Engineer: The target is tetratricopeptide repeat protein 5, from a flowering plant: MGLALVMHRSLEGPAVFEMLNKALEVARREKRVTEERSIRILIAQMHVAKGELEEALKKFQGLVSDNPRDFRPYLCQGIIYSLLGRNEAAAEQFETYQSLVPDEFPQRIFLDDVVLEAKTKPR

The starting nanobody is: QLQLVESGGGLVQAGGSLRLSCTASGSMGAIGWFRQGPGKEREFVAVISHNGDRIYYVDSVKGRFTISRDNAKNTLYLQMNSLKSEDTAVYYCAARDFRVISYELYWGKGTRVTVSS

Backbone model:
């Protein structure tokens, strides 16, 4: 997963959402598991960007169930719980994220910075 | 909305040096440099934490490039020494908005560096 895929703030609106759902169907039909998962993460992140936090949580919980060793859903859920003011739940998610994130992931400093900000900034 | 502007790119001979700057419209969290060479995917170059206590470089630039920041000026630097033809790329800065709980990165438009033989 590239940072560019995670950072698509320019992807908004109903047409983009419909396009991603169609791409998801194609990835599932063709059994492209890695691509399918990347699309599911992007769709869930769009829900966060739109303020649909409970819907985003449902999607990330499914992503965790399907692959509990992937750090990305835990980071995202930590952010969502922080936005909801559920600080203990957020801390649990961030702890799991930090236990799973690879040491060789050089952009992790950007992500760890998010974790620090979420812990120190009240909502 | 955080805005980033790179400067300092140009044409330089192999073995030479350049200093890139990136000025932000506001306070930055972690911030770093990426580059995209001709026909290549954008690749990570270096990153520095908000307070400067954690720095990472891609192996190909270790010992030649130095990342630093001046938080009072909202400015990021990349000192590039011993430049090689392989360093030819458009260089982008990328940062988190320090005031937003999000892992979204904001990107500059890039500055071109060309290293000639």
């Amino acid at each position: 997963m590239g940072l560019a895929l995670v950072m698509h703030r320019s992807l908004e609106g109903p047409a983009v959402f419909e396009m991603l759902n169609k791409a998801l169907e194609v990835a599932r039909r063709e059994k492209r598991v890695t691509e399918e998962r990347s699309i599911r993460i992007l769709i869930a992140q769009m829900h966060v960007a739109k303020g649909e936090l409970e819907e985003a949580l449902k999607k990330f919980q499914g992503l965790v169930s399907d692959n509990p060793r992937d750090f990305r859903p835990y980071l995202c859920q930590g952010i969502i719980y922080s936005l909801l003011g559920r600080n203990e739940a957020a801390a649990e998610q961030f702890e799991t994220y930090q236990s799973l994130v690879p040491d060789e992931f050089p952009q992790r400093i950007f992500l760890d910075d998010v974790v620090l900000e979420a812990k120190t900034k009240p909502r | 909305q955080l805005q980033l502007v790179e400067s300092g790119g140009g044409l330089v001979q192999a073995g030479g040096s350049l200093r890139l700057s990136c000025t932000a419209s506001g306070s930055m969290g972690a911030i770093g440099w990426f580059r995209q060479g001709p026909g290549k995917e954008r690749e990570f170059v270096a990153v520095i934490s908000h307070n400067g206590d954690r720095i990472y470089y891609v192996d190909s630039v270790k010992g030649r490039f130095t990342i630093s920041r001046d938080n009072a000026k909202n400015t990021l630097y990349l000192q590039m020494n011993s430049l090689k033809s392989e360093d030819t790329a458009v260089y982008y800065c990328a940062a988190r908005d320090f005031r937003v709980i999000s892992y979204e990165l904001y990107w500059g438009k890039g500055t071109r560096v060309t290293v000639s033989s």

Where do they meet?

Analyst: Mostly along target helices. Binder Ala30, Phe34, Phe44 and Val47 cover target Pro106, Gln107, Ile109 and Phe110. Binder Arg54 and Arg96 pair with target Asp112 and Asp113, while binder Tyr103 reaches a largely hydrophobic patch around target Met7, Leu75 and Ile79. Numbering is sequential along each chain, not an antibody scheme. Every structure and outcome here is a computed prediction, not a laboratory measurement.

Engineer: If we make R54Y in the first round, do we lose affinity?

Analyst: Yes, predicted affinity falls, so the start remains the current lead. In CDR2, Arg54 lies against target Ile109 and forms a salt bridge with Asp112, despite target Arg108 nearby. The variant cannot be placed reliably. Losing the charge or adding a bulky ring could be responsible.

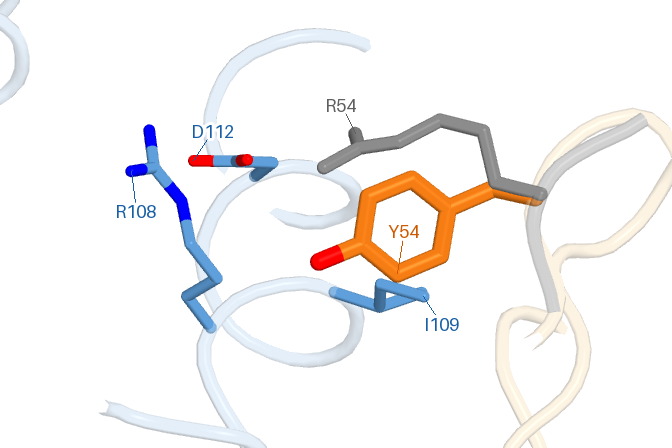
R54Y is overlaid on the earlier pose near target Arg108, Ile109 and Asp112, with the old side chain gray, the new one orange and target residues blue. The close-ups each come from a single predicted structure, whose polar contacts are dashed; the discussion ignores those that don't recur across predictions.

Engineer: Rank H50G/Y103R against the current lead: which binds more strongly?

Analyst: The current lead is predicted to, and it stays. His50 in CDR2 only grazes target Asp113, while Tyr103 in CDR3 sits in the hydrophobic patch and hydrogen-bonds to target Gln45. The variant has no dependable pose. A charge may suit that patch poorly, but either mutation could be to blame.

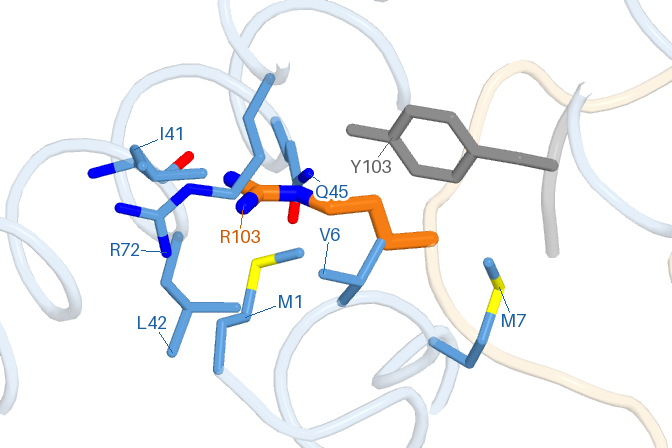
Y103R is overlaid on the earlier pose near target residues including Val6, Met7, Gln45 and Arg72.

Engineer: How does binding shift, if at all, with F98R?

Analyst: It shifts upward in the prediction, making this the current lead. Phe98 in CDR3 hardly reaches target Glu117. Arg98 gains no salt bridge and lies near the like-charged target Lys121, while binder Tyr103 and Leu105 lose packing against target Met7. These contacts don't explain the gain.

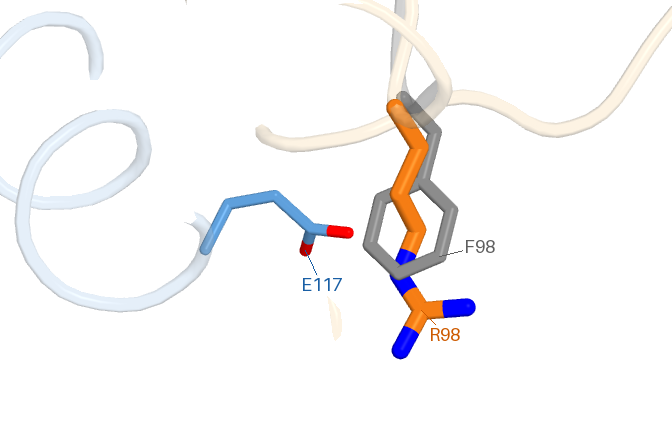
F98R is shown beside target Glu117.

Engineer: H50R: good idea or bad idea for binding?

Analyst: Good idea: modelled affinity rises, and we carry it forward. Where histidine only brushed target Asp113, Arg50 forms salt bridges with target Asp113 and Glu117, hydrogen-bonds to the Asp113 backbone and rests against target Leu116. A long, positive side chain seems well matched to this acidic helix face.

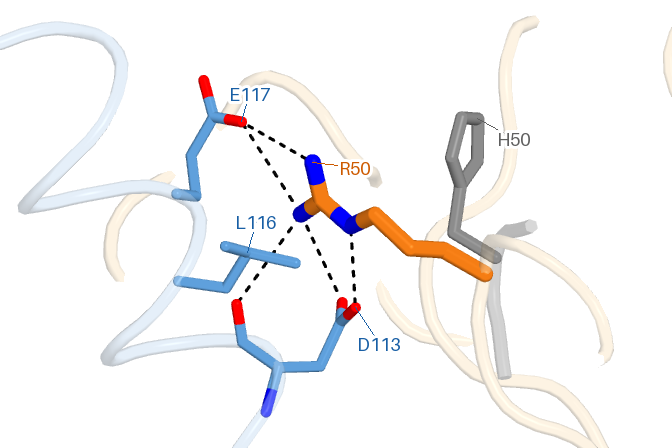
H50R is shown with target Asp113, Leu116 and Glu117.

Engineer: Is I31A neutral as far as binding goes?

Analyst: Yes, it is predicted to be neutral, and it isn't kept. Either side chain at this CDR1 position only skims target Phe110, so there is apparently little contact to lose.

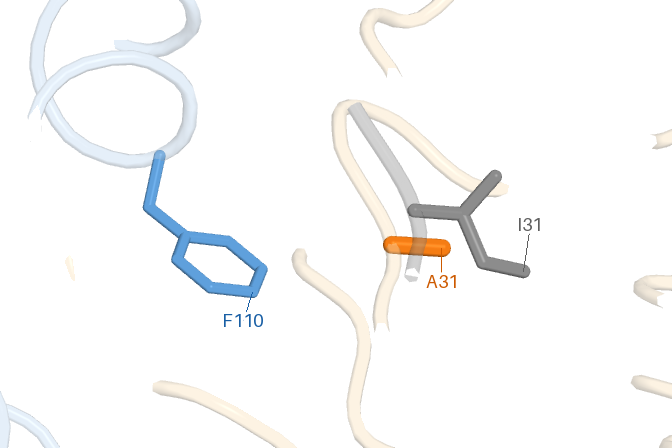
I31A is shown near target Phe110.

Engineer: If we make I31A/R54S, do we lose affinity?

Analyst: No, computed affinity holds, and the current lead stands. Ala31 remains marginal to target Phe110. Ser54 keeps contact with target Ile109, giving up both the bridge to target Asp112 and the like-charge encounter with Arg108. Those effects may offset each other.

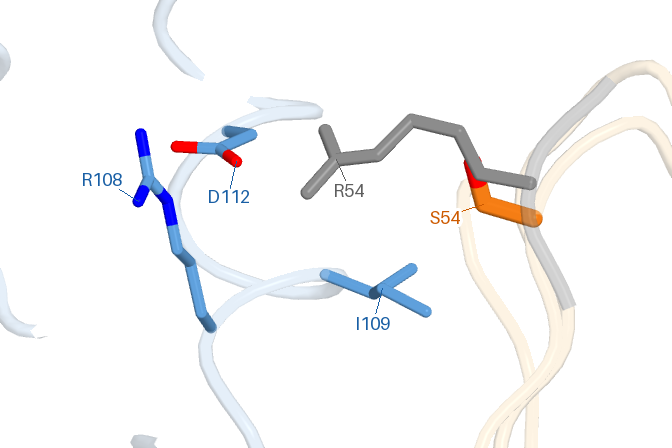
R54S is shown with target Arg108, Ile109 and Asp112.

Engineer: Which binds more strongly, Y103A or the current lead?

Analyst: Neither; they look equivalent in the prediction, so tyrosine stays. Alanine loses the hydrogen bond to target Gln45 and close packing against target Leu75, Cys76, Ile79 and Leu111. Binder Ile101 also loses its hold on target Ile79. Despite its many contacts, the ring seems to add little overall.

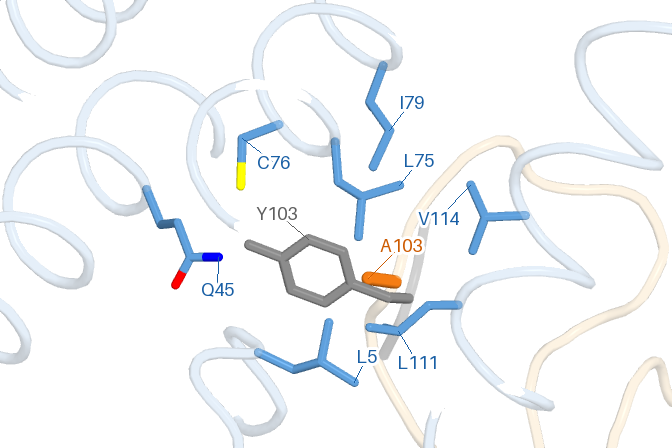
Y103A is shown among target residues including Gln45, Leu75, Ile79 and Leu111.

Engineer: Does binding shift with G29N?

Analyst: Predicted binding shifts sharply downward, so we keep glycine. Gly29 in CDR1 scarcely meets target Asp113, but its neighbour Ala30 makes a backbone hydrogen bond to that residue. The variant has no reliable placement. A side chain may crowd this spot or disfavor a backbone shape that glycine allows.

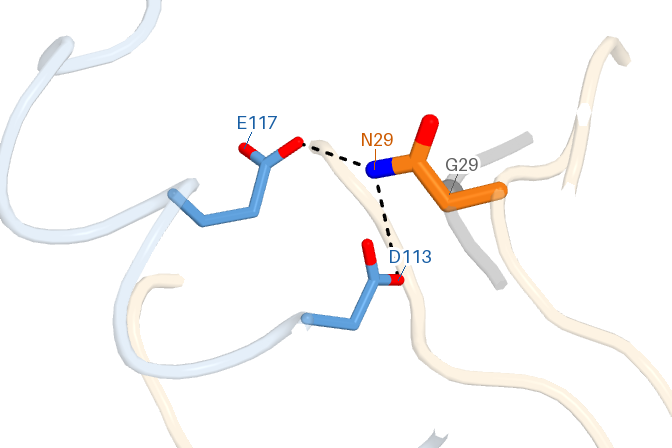
G29N is shown near target Asp113 and Glu117.

Engineer: Is R50K/R96W a good idea or a bad one?

Analyst: A bad one: expected binding drops steeply, and both arginines stay. Arg50 bridges to target Asp113 and Glu117, while Arg96 in CDR3 pairs with target Asp113 and lies against Val114. No trustworthy pose emerges for the variant. Lysine shortens one positive side chain and tryptophan replaces the other with neutral bulk, plausibly disrupting this network, though their effects can't be separated.

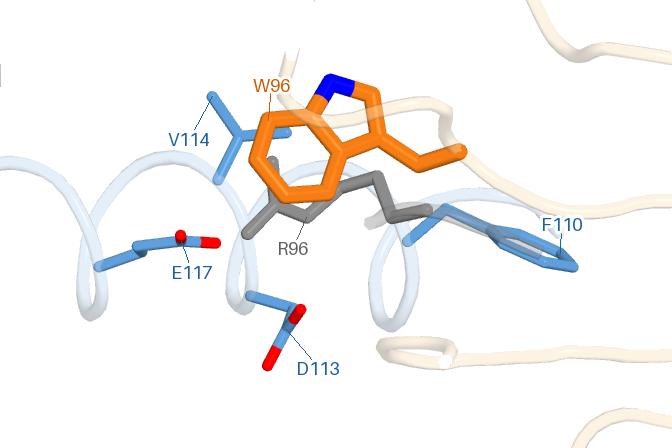
R96W is shown with target Phe110, Asp113, Val114 and Glu117.

Engineer: Is I48T a neutral change?

Analyst: Yes, neutral as modelled, leaving the current lead in place. Isoleucine and threonine at this CDR2 position both make only glancing contact with target Ile109, which may be why added polarity matters little.

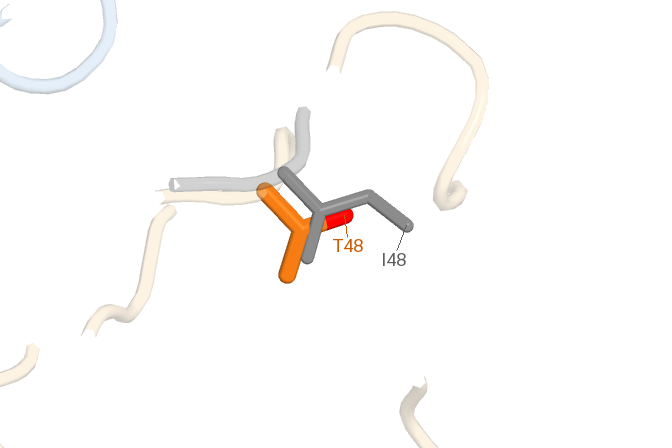
I48T is shown with no target residue close enough to draw.

Engineer: Do we lose affinity with G29A?

Analyst: Yes, predicted affinity falls a long way, and the mutation is dropped. Glycine's faint contact with target Asp113 again gives way to a binder that can't be confidently positioned. With even a methyl group poorly tolerated, tight space or backbone geometry is a likelier explanation than asparagine's polarity.

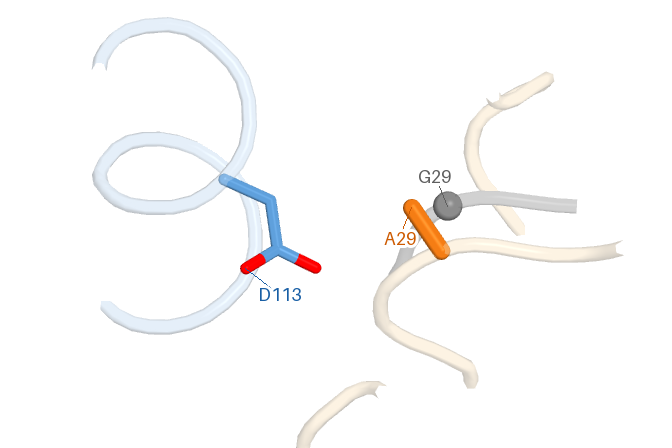
G29A is shown beside target Asp113.

Engineer: How does S49A rank against the current lead?

Analyst: Their computed binding looks equivalent, so serine stays. Both residues sit in CDR2 at the fringe of target Ile109, and the hydroxyl appears dispensable.

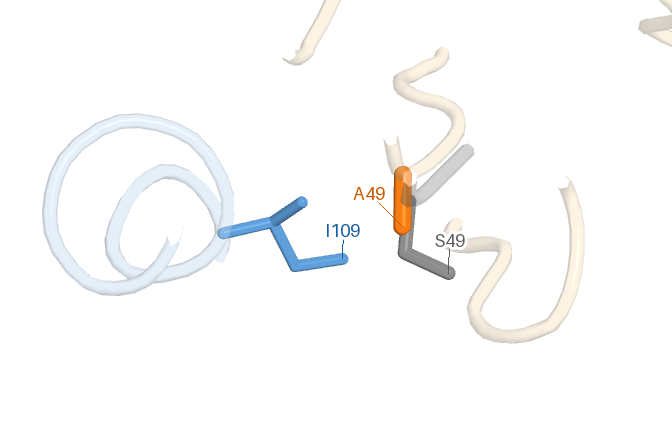
S49A is shown near target Ile109.

Engineer: How does binding move, if at all, with I48S?

Analyst: It isn't predicted to move, and the current lead is unchanged. Serine, like isoleucine, just brushes target Ile109, although binder Tyr56 now settles against that residue. As with threonine, the interface seems indifferent.

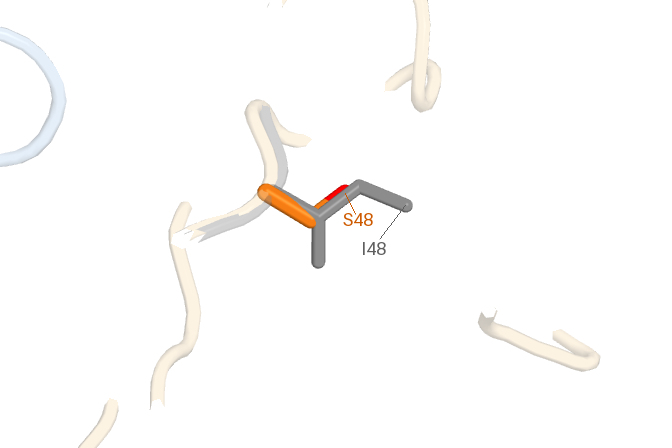
I48S is shown without any target residue in drawing range.

Engineer: Y103I/E104V: good or bad for binding?

Analyst: Good: predicted affinity rises, and this becomes the current lead. Ile103 nestles against target Leu5 and Met7, giving up tyrosine's wider contacts and its bond to target Gln45. Glu104, paired with target Arg9 at the start, only grazes target Ala4 and Met7 going into this round, and Val104 also grazes Met7. Binder Ile101 loses contact with target Ser82. Nonpolar side chains may suit this hydrophobic target loop, but neither mutation can take the credit alone.

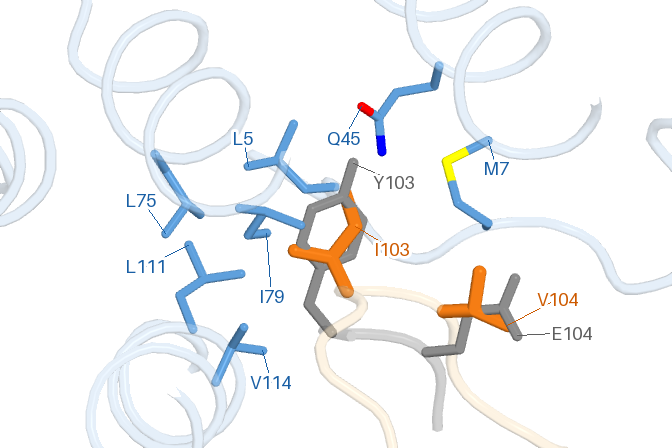
Y103I/E104V is shown with target residues including Leu5, Met7, Gln45 and Ile79.

Engineer: Is R54M neutral for binding?

Analyst: Yes, the prediction is neutral, so arginine remains. Methionine loses the bridge to target Asp112, avoids the repulsion from target Arg108 and only skims Ile109. Together with serine, this suggests tyrosine's problem is shape more than lost charge, though that comparison involves an earlier lead.

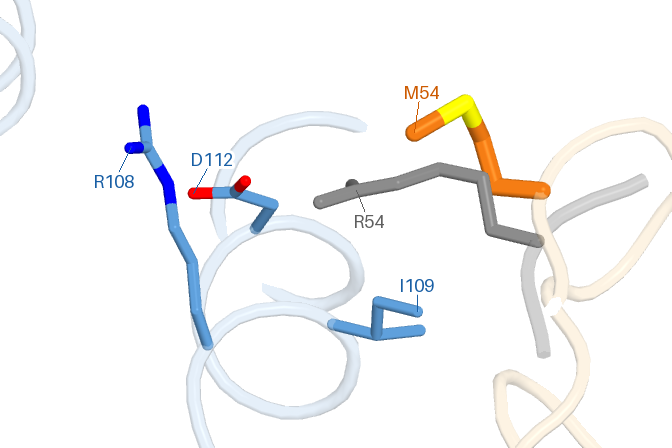
R54M is shown with target Arg108, Ile109 and Asp112.

Engineer: If we make V47M/S102V, do we lose affinity?

Analyst: Yes, modelled affinity falls heavily, and neither is kept. Val47, at the edge of CDR2, rests on target Ile109 and Phe110; methionine also reaches target Asp113. In CDR3, Ser102 hardly meets target Val114, whereas valine presses on it and on target Ile79. The pose shifts, and binder Ala30 loses its packing against target Ile109 and Asp113, along with its backbone hydrogen bond. New salt bridges, from binder Arg54 to target Asp113 and binder Arg96 to target Glu117, evidently don't compensate. Extra bulk at either position may displace the binder.

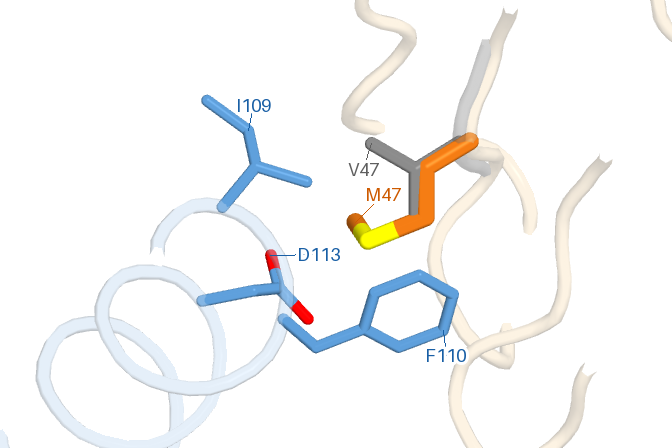
V47M is shown near target Ile109, Phe110 and Asp113, with the old binder overlaid on the new pose.

Engineer: Which design ranks best overall?

Analyst: The one carrying H50R/F98R/Y103I/E104V. Its predicted binding is far better than the start's, with moderate confidence in the interface. Its sequence is: QLQLVESGGGLVQAGGSLRLSCTASGSMGAIGWFRQGPGKEREFVAVISRNGDRIYYVDSVKGRFTISRDNAKNTLYLQMNSLKSEDTAVYYCAARDRRVISIVLYWGKGTRVTVSS

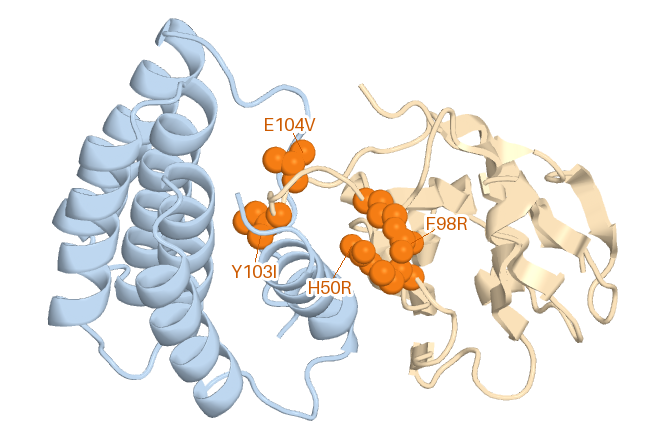
The final complex is shown with the target pale blue, the binder pale orange and side chains that differ from the start as orange spheres.

Engineer: What does this target want from a binder?

Analyst: The predictions favor arginines at binder positions 50 and 96, facing the acidic patch of target Asp113 and Glu117, plus Arg98 for unclear reasons. They favor compact binder Ala30 and Val47 over target Ile109 and Phe110, flanked by binder Phe34 and Phe44, and the nonpolar binder pair Ile103 and Val104 near target Met7. Binder positions 31, 48 and 49 tolerate smaller residues, and 54 accepts serine or methionine. They disfavor replacing binder Gly29, putting tyrosine at 54, and the combinations H50G/Y103R, R50K/R96W and V47M/S102V.